Student: The target is a Rieske domain-containing protein from Pseudomonadales.

Target sequence: MFVPLERLLNLEEGYRQRFLIKGLPIVLMVIEGKHILFEDRCPHQGASLFQGALTSDSIRCPRHGFEFDVHTGKAVNANCPELKLLNPAYERDRIGIDL

Starting minibinder: MSLADRLRKIYPNGRVILFLDRNDRPRVVISEPGKVGLMLTAKQSAEVIRELGLDPDRMQSVPLN

Backbone model:
């Protein structure tokens, strides 16, 4: 089942928005034209990454400073489980997820 | 090598999604199951639209092939 998140015309470089879909917190970002989608739970202790600083291709968890590559999900500066990346789906003029 | 040909190498099962942006310019997203979607610039979008012979004023989704 397709669950829409956003209209494509609203997706500009630097876009960042948080969504709550059936209890699952999700962040959608646009970086260098790429539509990045991940579960908004830091793998370390579950903190939200939405307010985290973005440097190049990594987002930094504001609680303990763990950094995660947004393209691979891998922790950059720690031995930590990976960020849970999600695959976007597209229908008509919208980006979303298939549940 | 054309832009469409380069994109086909990266997205062998890709689709072209054509839409109009806030400025009514035709834009393209390249999508493929299991991969991050890529929104092209207006210039890149125009090049792909021309290479594929698409109508720039019609929202559509077609195989990139």
């Amino acid at each position: 089942m397709f669950v829409p998140l956003e209209r494509l015309l609203n997706l500009e470089e630097g876009y960042r928005q948080r969504f709550l879909i059936k209890g699952l917190p999700i962040v959608l970002m646009v970086i260098e034209g790429k539509h990045i989608l991940f579960e908004d739970r830091c793998p370390h202790q579950g903190a939200s990454l939405f307010q985290g600083a973005l440097t190049s291709d990594s987002i930094r968890c504001p609680r303990h400073g763990f950094e995660f590559d947004v393209h691979t999900g891998k922790a950059v500066n720690a031995n930590c489980p990976e960020l849970k990346l999600l695959n976007p789906a597209y229908e008509r003029d919208r980006i979303g997820i298939d549940l | 090598m054309s832009l469409a040909d380069r994109l086909r190498k990266i997205y062998p099962n890709g689709r072209v999604i054509l839409f109009l942006d806030r400025n009514d310019r035709p834009r393209v997203v390249i999508s493929e199951p299991g991969k991050v979607g890529l929104m092209l610039t207006a210039k890149q979008s125009a090049e792909v639209i021309r290479e594929l012979g698409l109508d720039p004023d019609r929202m559509q989704s077609v195989p990139l092939n």

All structures here are computed, so every effect on binding is a prediction rather than a measurement.

The first candidate is L38G, at a binder loop leucine that rests against the target's Gly33 and Lys34. What happens?

Tutor: Predicted binding is greatly reduced, and the starting design remains the template for the next mutation. The candidate has no reliable bound position. Glycine removes the side chain and frees the backbone, so lost packing and a looser loop may both contribute.

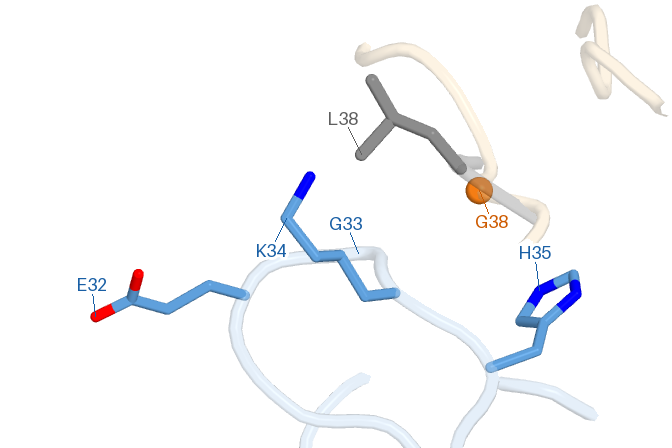
L38G beside target Glu32, Gly33, Lys34 and His35, with the old side chain gray, the new one orange and target residues blue. Dashes in these pictures mark polar contacts in a single prediction; the text goes by what most predictions agree on, which may be fewer bonds.

Student: Next door, the binder's Gly37 makes a backbone-to-backbone hydrogen bond with target His35. What does G37P do?

Tutor: It brings a large predicted gain and becomes the template. Pro37 keeps the hydrogen bond and adds packing against target His35, Pro88 and Tyr90, although binder Val29 loses contact with target Leu8. The ring probably fills space that glycine leaves empty, while also stiffening the loop.

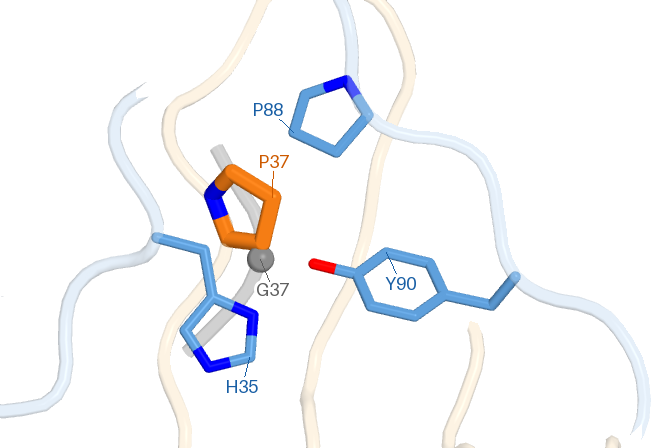
G37P with target His35, Pro88 and Tyr90.

Student: Ile17, on the binder's first strand, lies against target Tyr90. How does I17R fare?

Tutor: The predicted loss is large, so Ile17 stays. Arg17 still touches Tyr90 and adds a hydrogen bond to its backbone, while binder Met59 gains contact with target Arg92. These contacts don't explain the loss. Perhaps a compact, nonpolar side chain suits this strand better than a long, charged one.

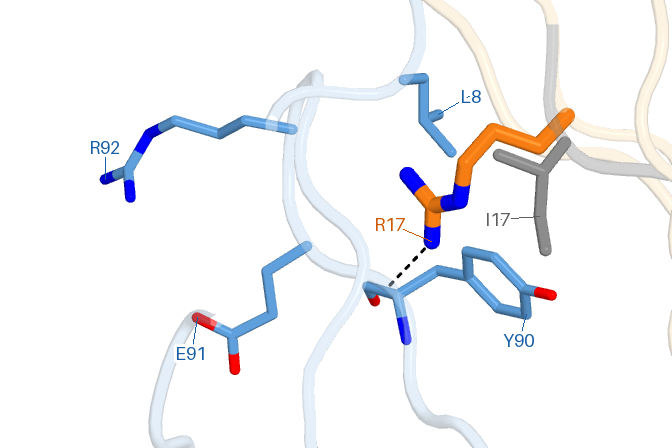
I17R with target Leu8, Tyr90, Glu91 and Arg92.

Student: In the binder's loop, Met39 touches target Leu11 and His35, and its backbone hydrogen-bonds to that of target Gly33. What about M39I?

Tutor: Predicted binding is sharply reduced, and the template keeps methionine. No dependable arrangement of the complex emerges. Since isoleucine is also hydrophobic, shape is the likely issue: it branches close to the backbone and lacks methionine's flexible reach.

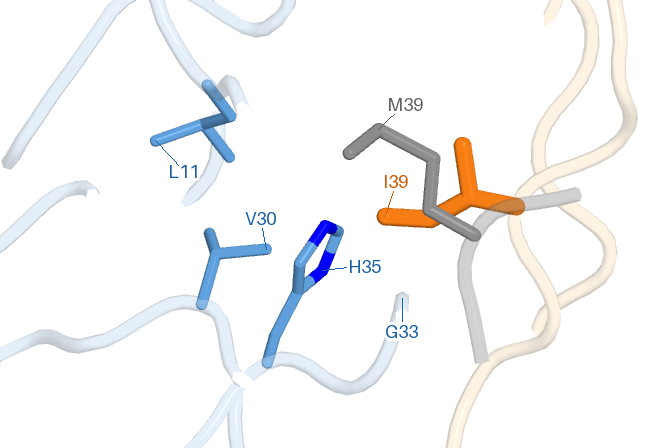
M39I with target Leu11, Val30, Gly33 and His35.

Student: V36Q changes a binder loop valine that, in the template, contacts the target's Lys34, Ile36 and His71. What is the result?

Tutor: A large predicted loss, so the mutation is dropped. The binder's placement is too uncertain to assign contacts. Glutamine is longer and more polar than valine, and may be a poor substitute for its compact nonpolar surface.

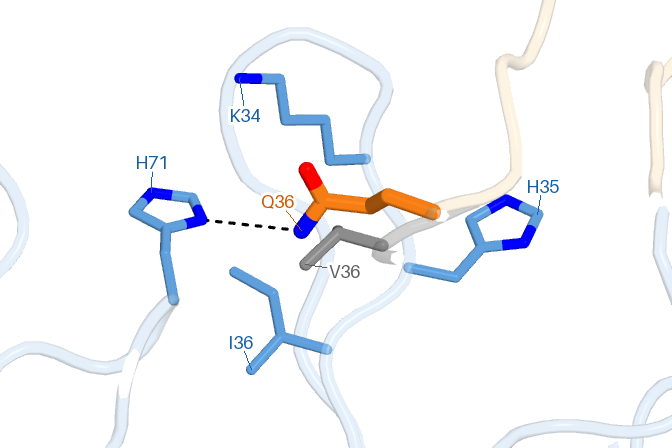
V36Q with target Lys34, His35, Ile36 and His71.

Student: And V36P, replacing that same valine beside target Lys34, Ile36 and His71?

Tutor: Predicted binding is again greatly reduced, and the template stands. This candidate finds no convincing fit. Proline restricts backbone angles and removes the amide hydrogen, which seems compatible with the loop's shape at binder position 37 but not at 36.

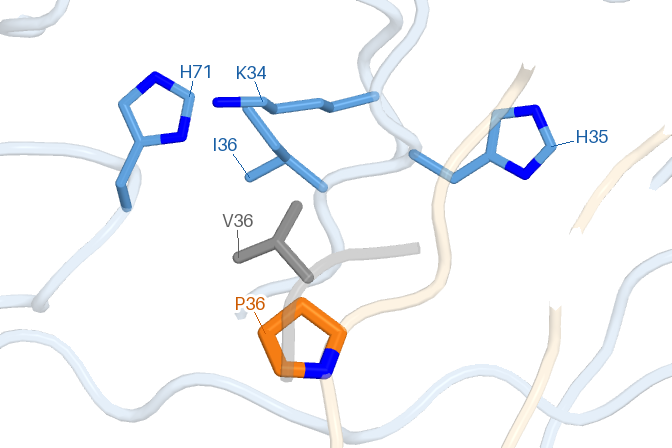
V36P with target Lys34, His35, Ile36 and His71.

Student: In another binder loop, Arg22 lies against target Leu9 and Asn10, hydrogen-bonding to Asn10 and to the Leu9 backbone. What follows from R22N?

Tutor: There is a large predicted loss, so arginine is retained. Asn22 still touches Leu9, but the hydrogen bonds and the packing with Asn10 disappear. Asparagine can form hydrogen bonds, yet it is probably too short to reach these partners.

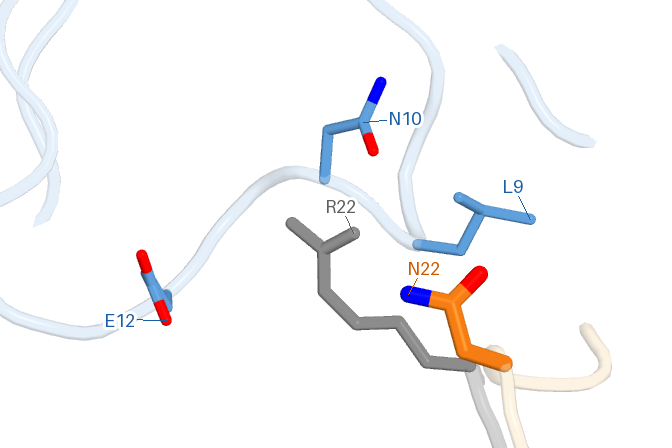
R22N with target Leu9, Asn10 and Glu12.

Student: Phe19, on the binder's first strand, sits against target Leu8. How does F19L compare?

Tutor: It leaves predicted binding much reduced and is set aside. The modeled complex is too uncertain to show what Leu19 touches. Leucine preserves hydrophobic character, which suggests that the size or flat face of the aromatic ring matters.

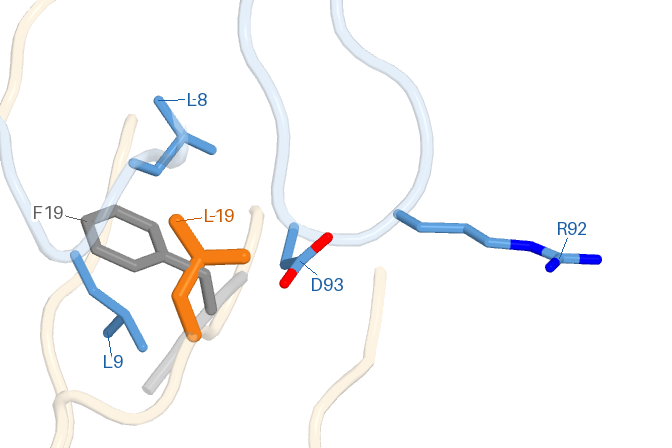
F19L with target Leu8, Leu9, Arg92 and Asp93.

Student: M39E returns to the binder methionine that meets target Leu11 and His35 and bonds to the Gly33 backbone. What does it do?

Tutor: It causes a large predicted loss, and Met39 stays. No trustworthy binding geometry is found. Glutamate has roughly comparable reach, but placing its charge beside a leucine would probably cost favorable interactions with water.

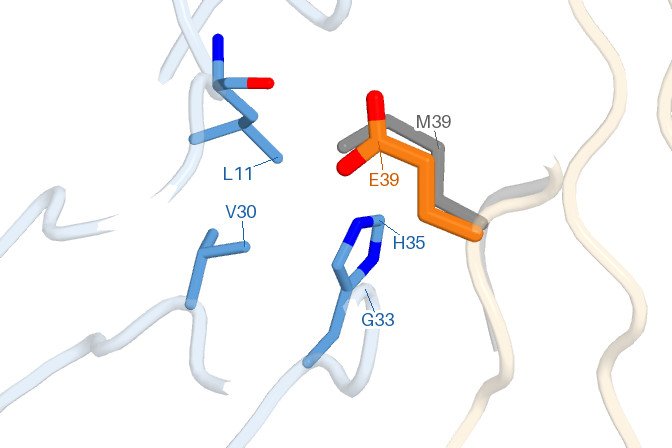
M39E laid onto the earlier design's pose, with target Leu11, Val30, Gly33 and His35.

Student: What about F19G, at the binder phenylalanine that contacts target Leu8?

Tutor: Predicted binding is strongly reduced, so the template keeps Phe19. The candidate cannot be placed reliably. Glycine removes the ring's packing and may also destabilize the strand. Together with the leucine result, this points to a need for a large nonpolar surface here.

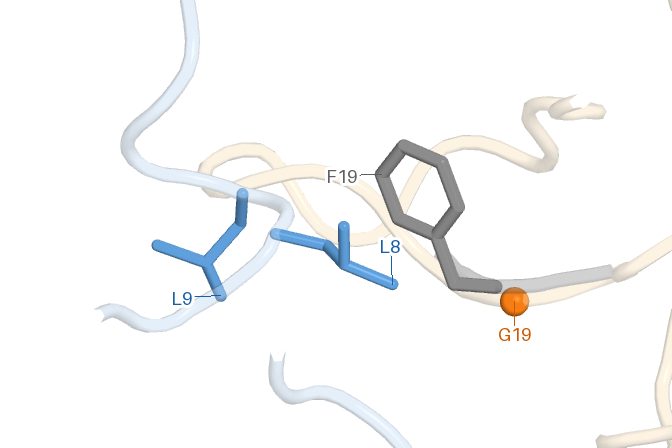
F19G laid onto the earlier design's pose, with target Leu8 and Leu9.

Student: M39D puts aspartate where the binder's methionine meets target Leu11, Gly33 and His35. How does that turn out?

Tutor: As a large predicted loss, leaving the template as it is. Its contacts cannot be read with confidence. Aspartate is both short and charged, and the isoleucine, glutamate and aspartate results all fit a preference for a long, flexible, nonpolar side chain.

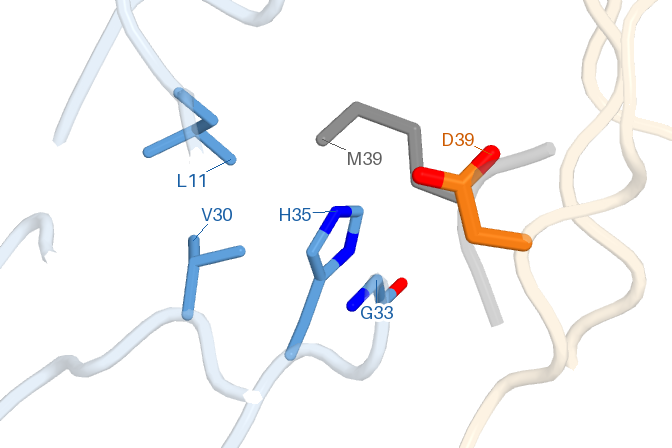
M39D with target Leu11, Val30, Gly33 and His35.

Student: With V36E, glutamate replaces the binder valine next to target Lys34, Ile36 and His71. What is predicted?

Tutor: Predicted binding is greatly reduced, and the mutation is not kept. One might imagine a salt bridge with Lys34, but there is no credible bound structure to support it. As with glutamine, losing a branched, nonpolar side chain may be what counts.

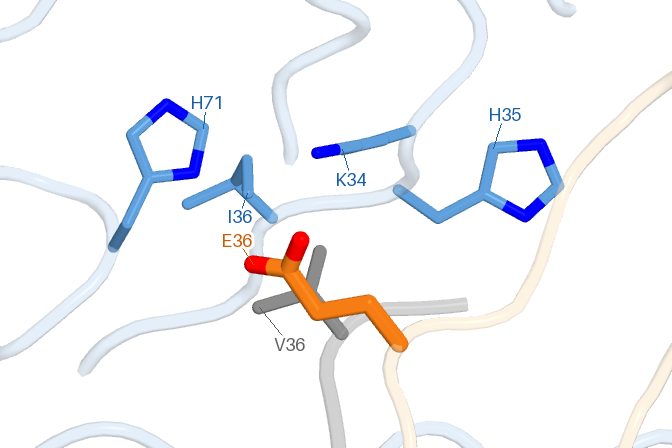
V36E with target Lys34, His35, Ile36 and His71.

Student: And V36I, where the binder's valine has those same contacts with target Lys34, Ile36 and His71?

Tutor: Predicted binding is improved, and the template now carries G37P/V36I. The binder's new Ile36 packs only against target Lys34, while the backbone of binder Gly34 gains a hydrogen bond to target Asn87. Isoleucine keeps valine's nonpolar character and its branch near the backbone. Its extra bulk may shift the loop favorably, since its own contacts do not account for the gain.

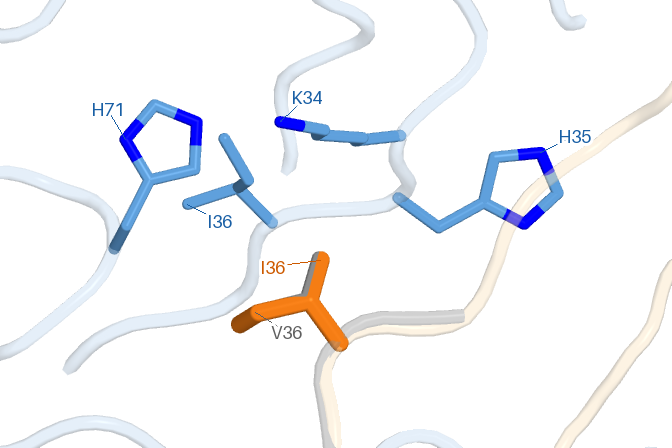
V36I with target Lys34, His35, Ile36 and His71.

Student: In this template, binder Arg22 touches target Leu9, hydrogen-bonds to its backbone and to Asn10, and forms a salt bridge with Glu12. What does R22Q do?

Tutor: It gives a predicted loss, so Arg22 remains. Gln22 preserves the Leu9 packing and the hydrogen bonds, but not the salt bridge. Glutamine seems long enough to reach partners that asparagine misses, leaving the missing positive charge as the likely cost.

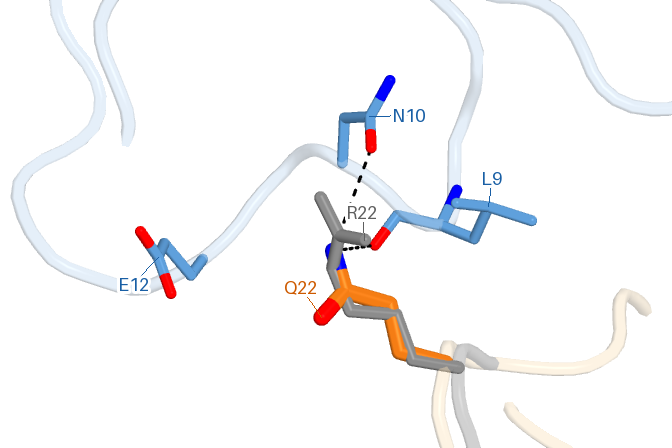
R22Q with target Leu9, Asn10 and Glu12.

Student: The binder's Pro37 nestles against target His35, Pro88 and Tyr90, with a backbone hydrogen bond to His35. How does P37F fare?

Tutor: The predicted loss is large, and proline is kept. No well-defined complex results. Phenylalanine may be too bulky for the space that proline fills, and it also gives up proline's restraint on the loop.

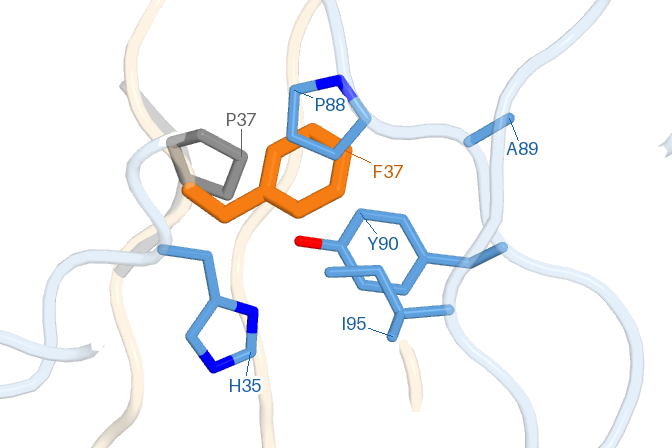
P37F laid onto the earlier design's pose, with target His35, Pro88, Ala89, Tyr90 and Ile95.

Student: Leu20, on the binder's first strand, only grazes target Leu9. What happens with L20V?

Tutor: Predicted binding is essentially unchanged, and the template retains leucine. Val20 makes similarly marginal contact with Leu9. This position probably contributes too little to the interface for a conservative swap to register.

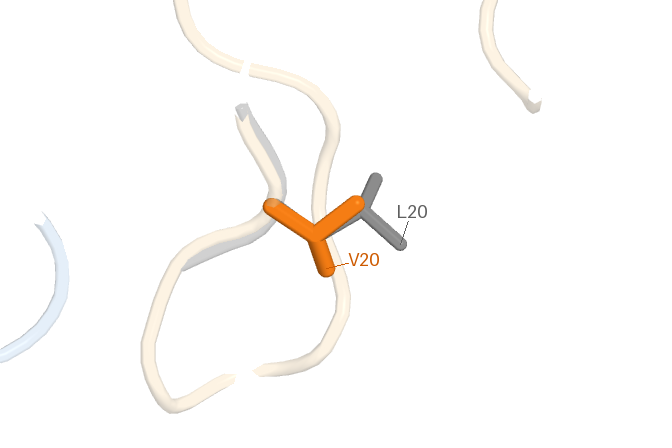
L20V, with no target residue close enough to be drawn.

Student: Met59, in a binder loop, lies against target Asp93. What is the effect of M59R?

Tutor: It leaves predicted binding about the same, so Met59 stays. Arg59 maintains the packing and adds a salt bridge with Asp93. The new interaction brings no evident benefit, perhaps because the costs of shedding water and ordering a flexible side chain offset it.

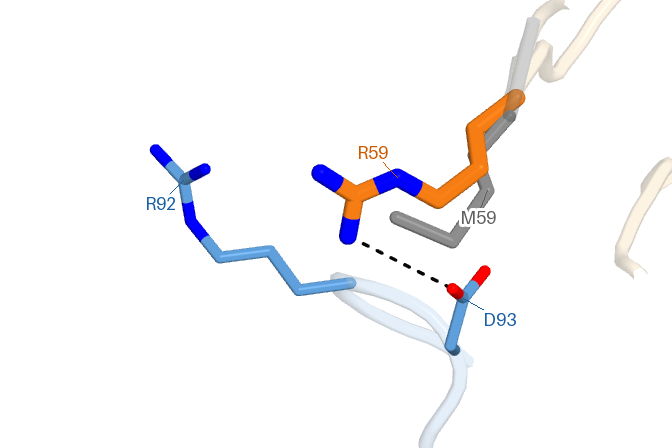
M59R with target Arg92 and Asp93.

Student: R22P replaces the binder arginine that hydrogen-bonds to target Leu9 and Asn10 and pairs with Glu12. What comes of it?

Tutor: Predicted binding is heavily reduced, and the template keeps arginine. Pro22 touches Leu9 but makes neither the hydrogen bonds nor the salt bridge. Elsewhere, binder Val29 loses contact with target His35, and binder Met59 with target Asp93. Proline lacks arginine's reach and charge, and those distant losses suggest it also alters how the binder sits.

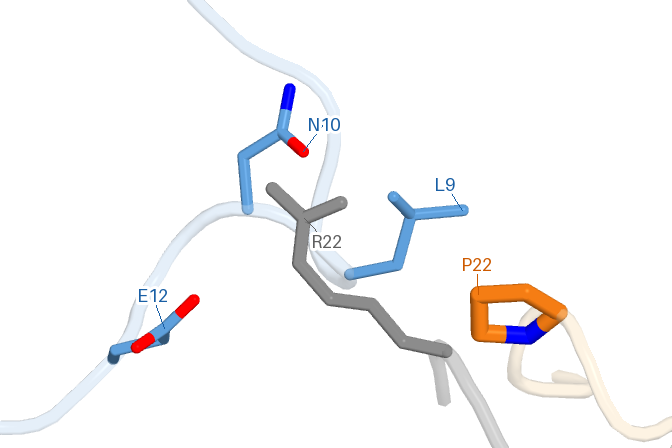
R22P with target Leu9, Asn10 and Glu12.

Student: Which design comes out best overall?

Tutor: The G37P/V36I design, with a large predicted gain over the start and a confidently modeled interface.

Final sequence: MSLADRLRKIYPNGRVILFLDRNDRPRVVISEPGKIPLMLTAKQSAEVIRELGLDPDRMQSVPLN

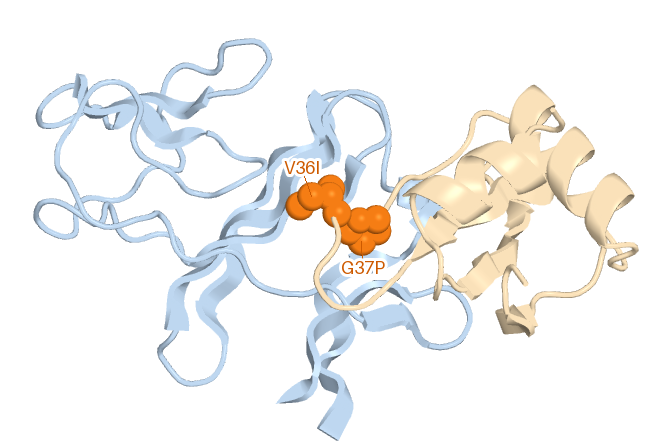
The whole final complex, with the target pale blue, the binder pale orange and the side chains changed by G37P/V36I as orange spheres.

Student: So what does this target want from a binder?

Tutor: The predictions favor a binder loop at positions 36 to 39 that lies along target Gly33 to His35, combining backbone hydrogen bonds with closely fitted nonpolar side chains. In that loop, they prefer a branched hydrophobic residue at 36, with isoleucine ahead of valine, and proline at 37 to meet target His35, Pro88 and Tyr90. Leucine is preferred to glycine at 38, and flexible methionine at 39 reaches target Leu11 and His35.

Beyond the loop, they favor the binder's nonpolar Ile17 against target Tyr90, its aromatic Phe19 against target Leu8, and its long, positive Arg22 at target Leu9, Asn10 and Glu12. Binder positions 20 and 59 look more tolerant, though each is judged on a single mutation.

The predictions argue against charge at binder positions 17, 36 and 39, glutamine at 36, smaller side chains at 19, 22 and 38, a bulky aromatic at 37, and early branching at 39. They favor proline at 37 but disfavor it at 22 and 36, and they do not reward every added hydrogen bond or salt bridge.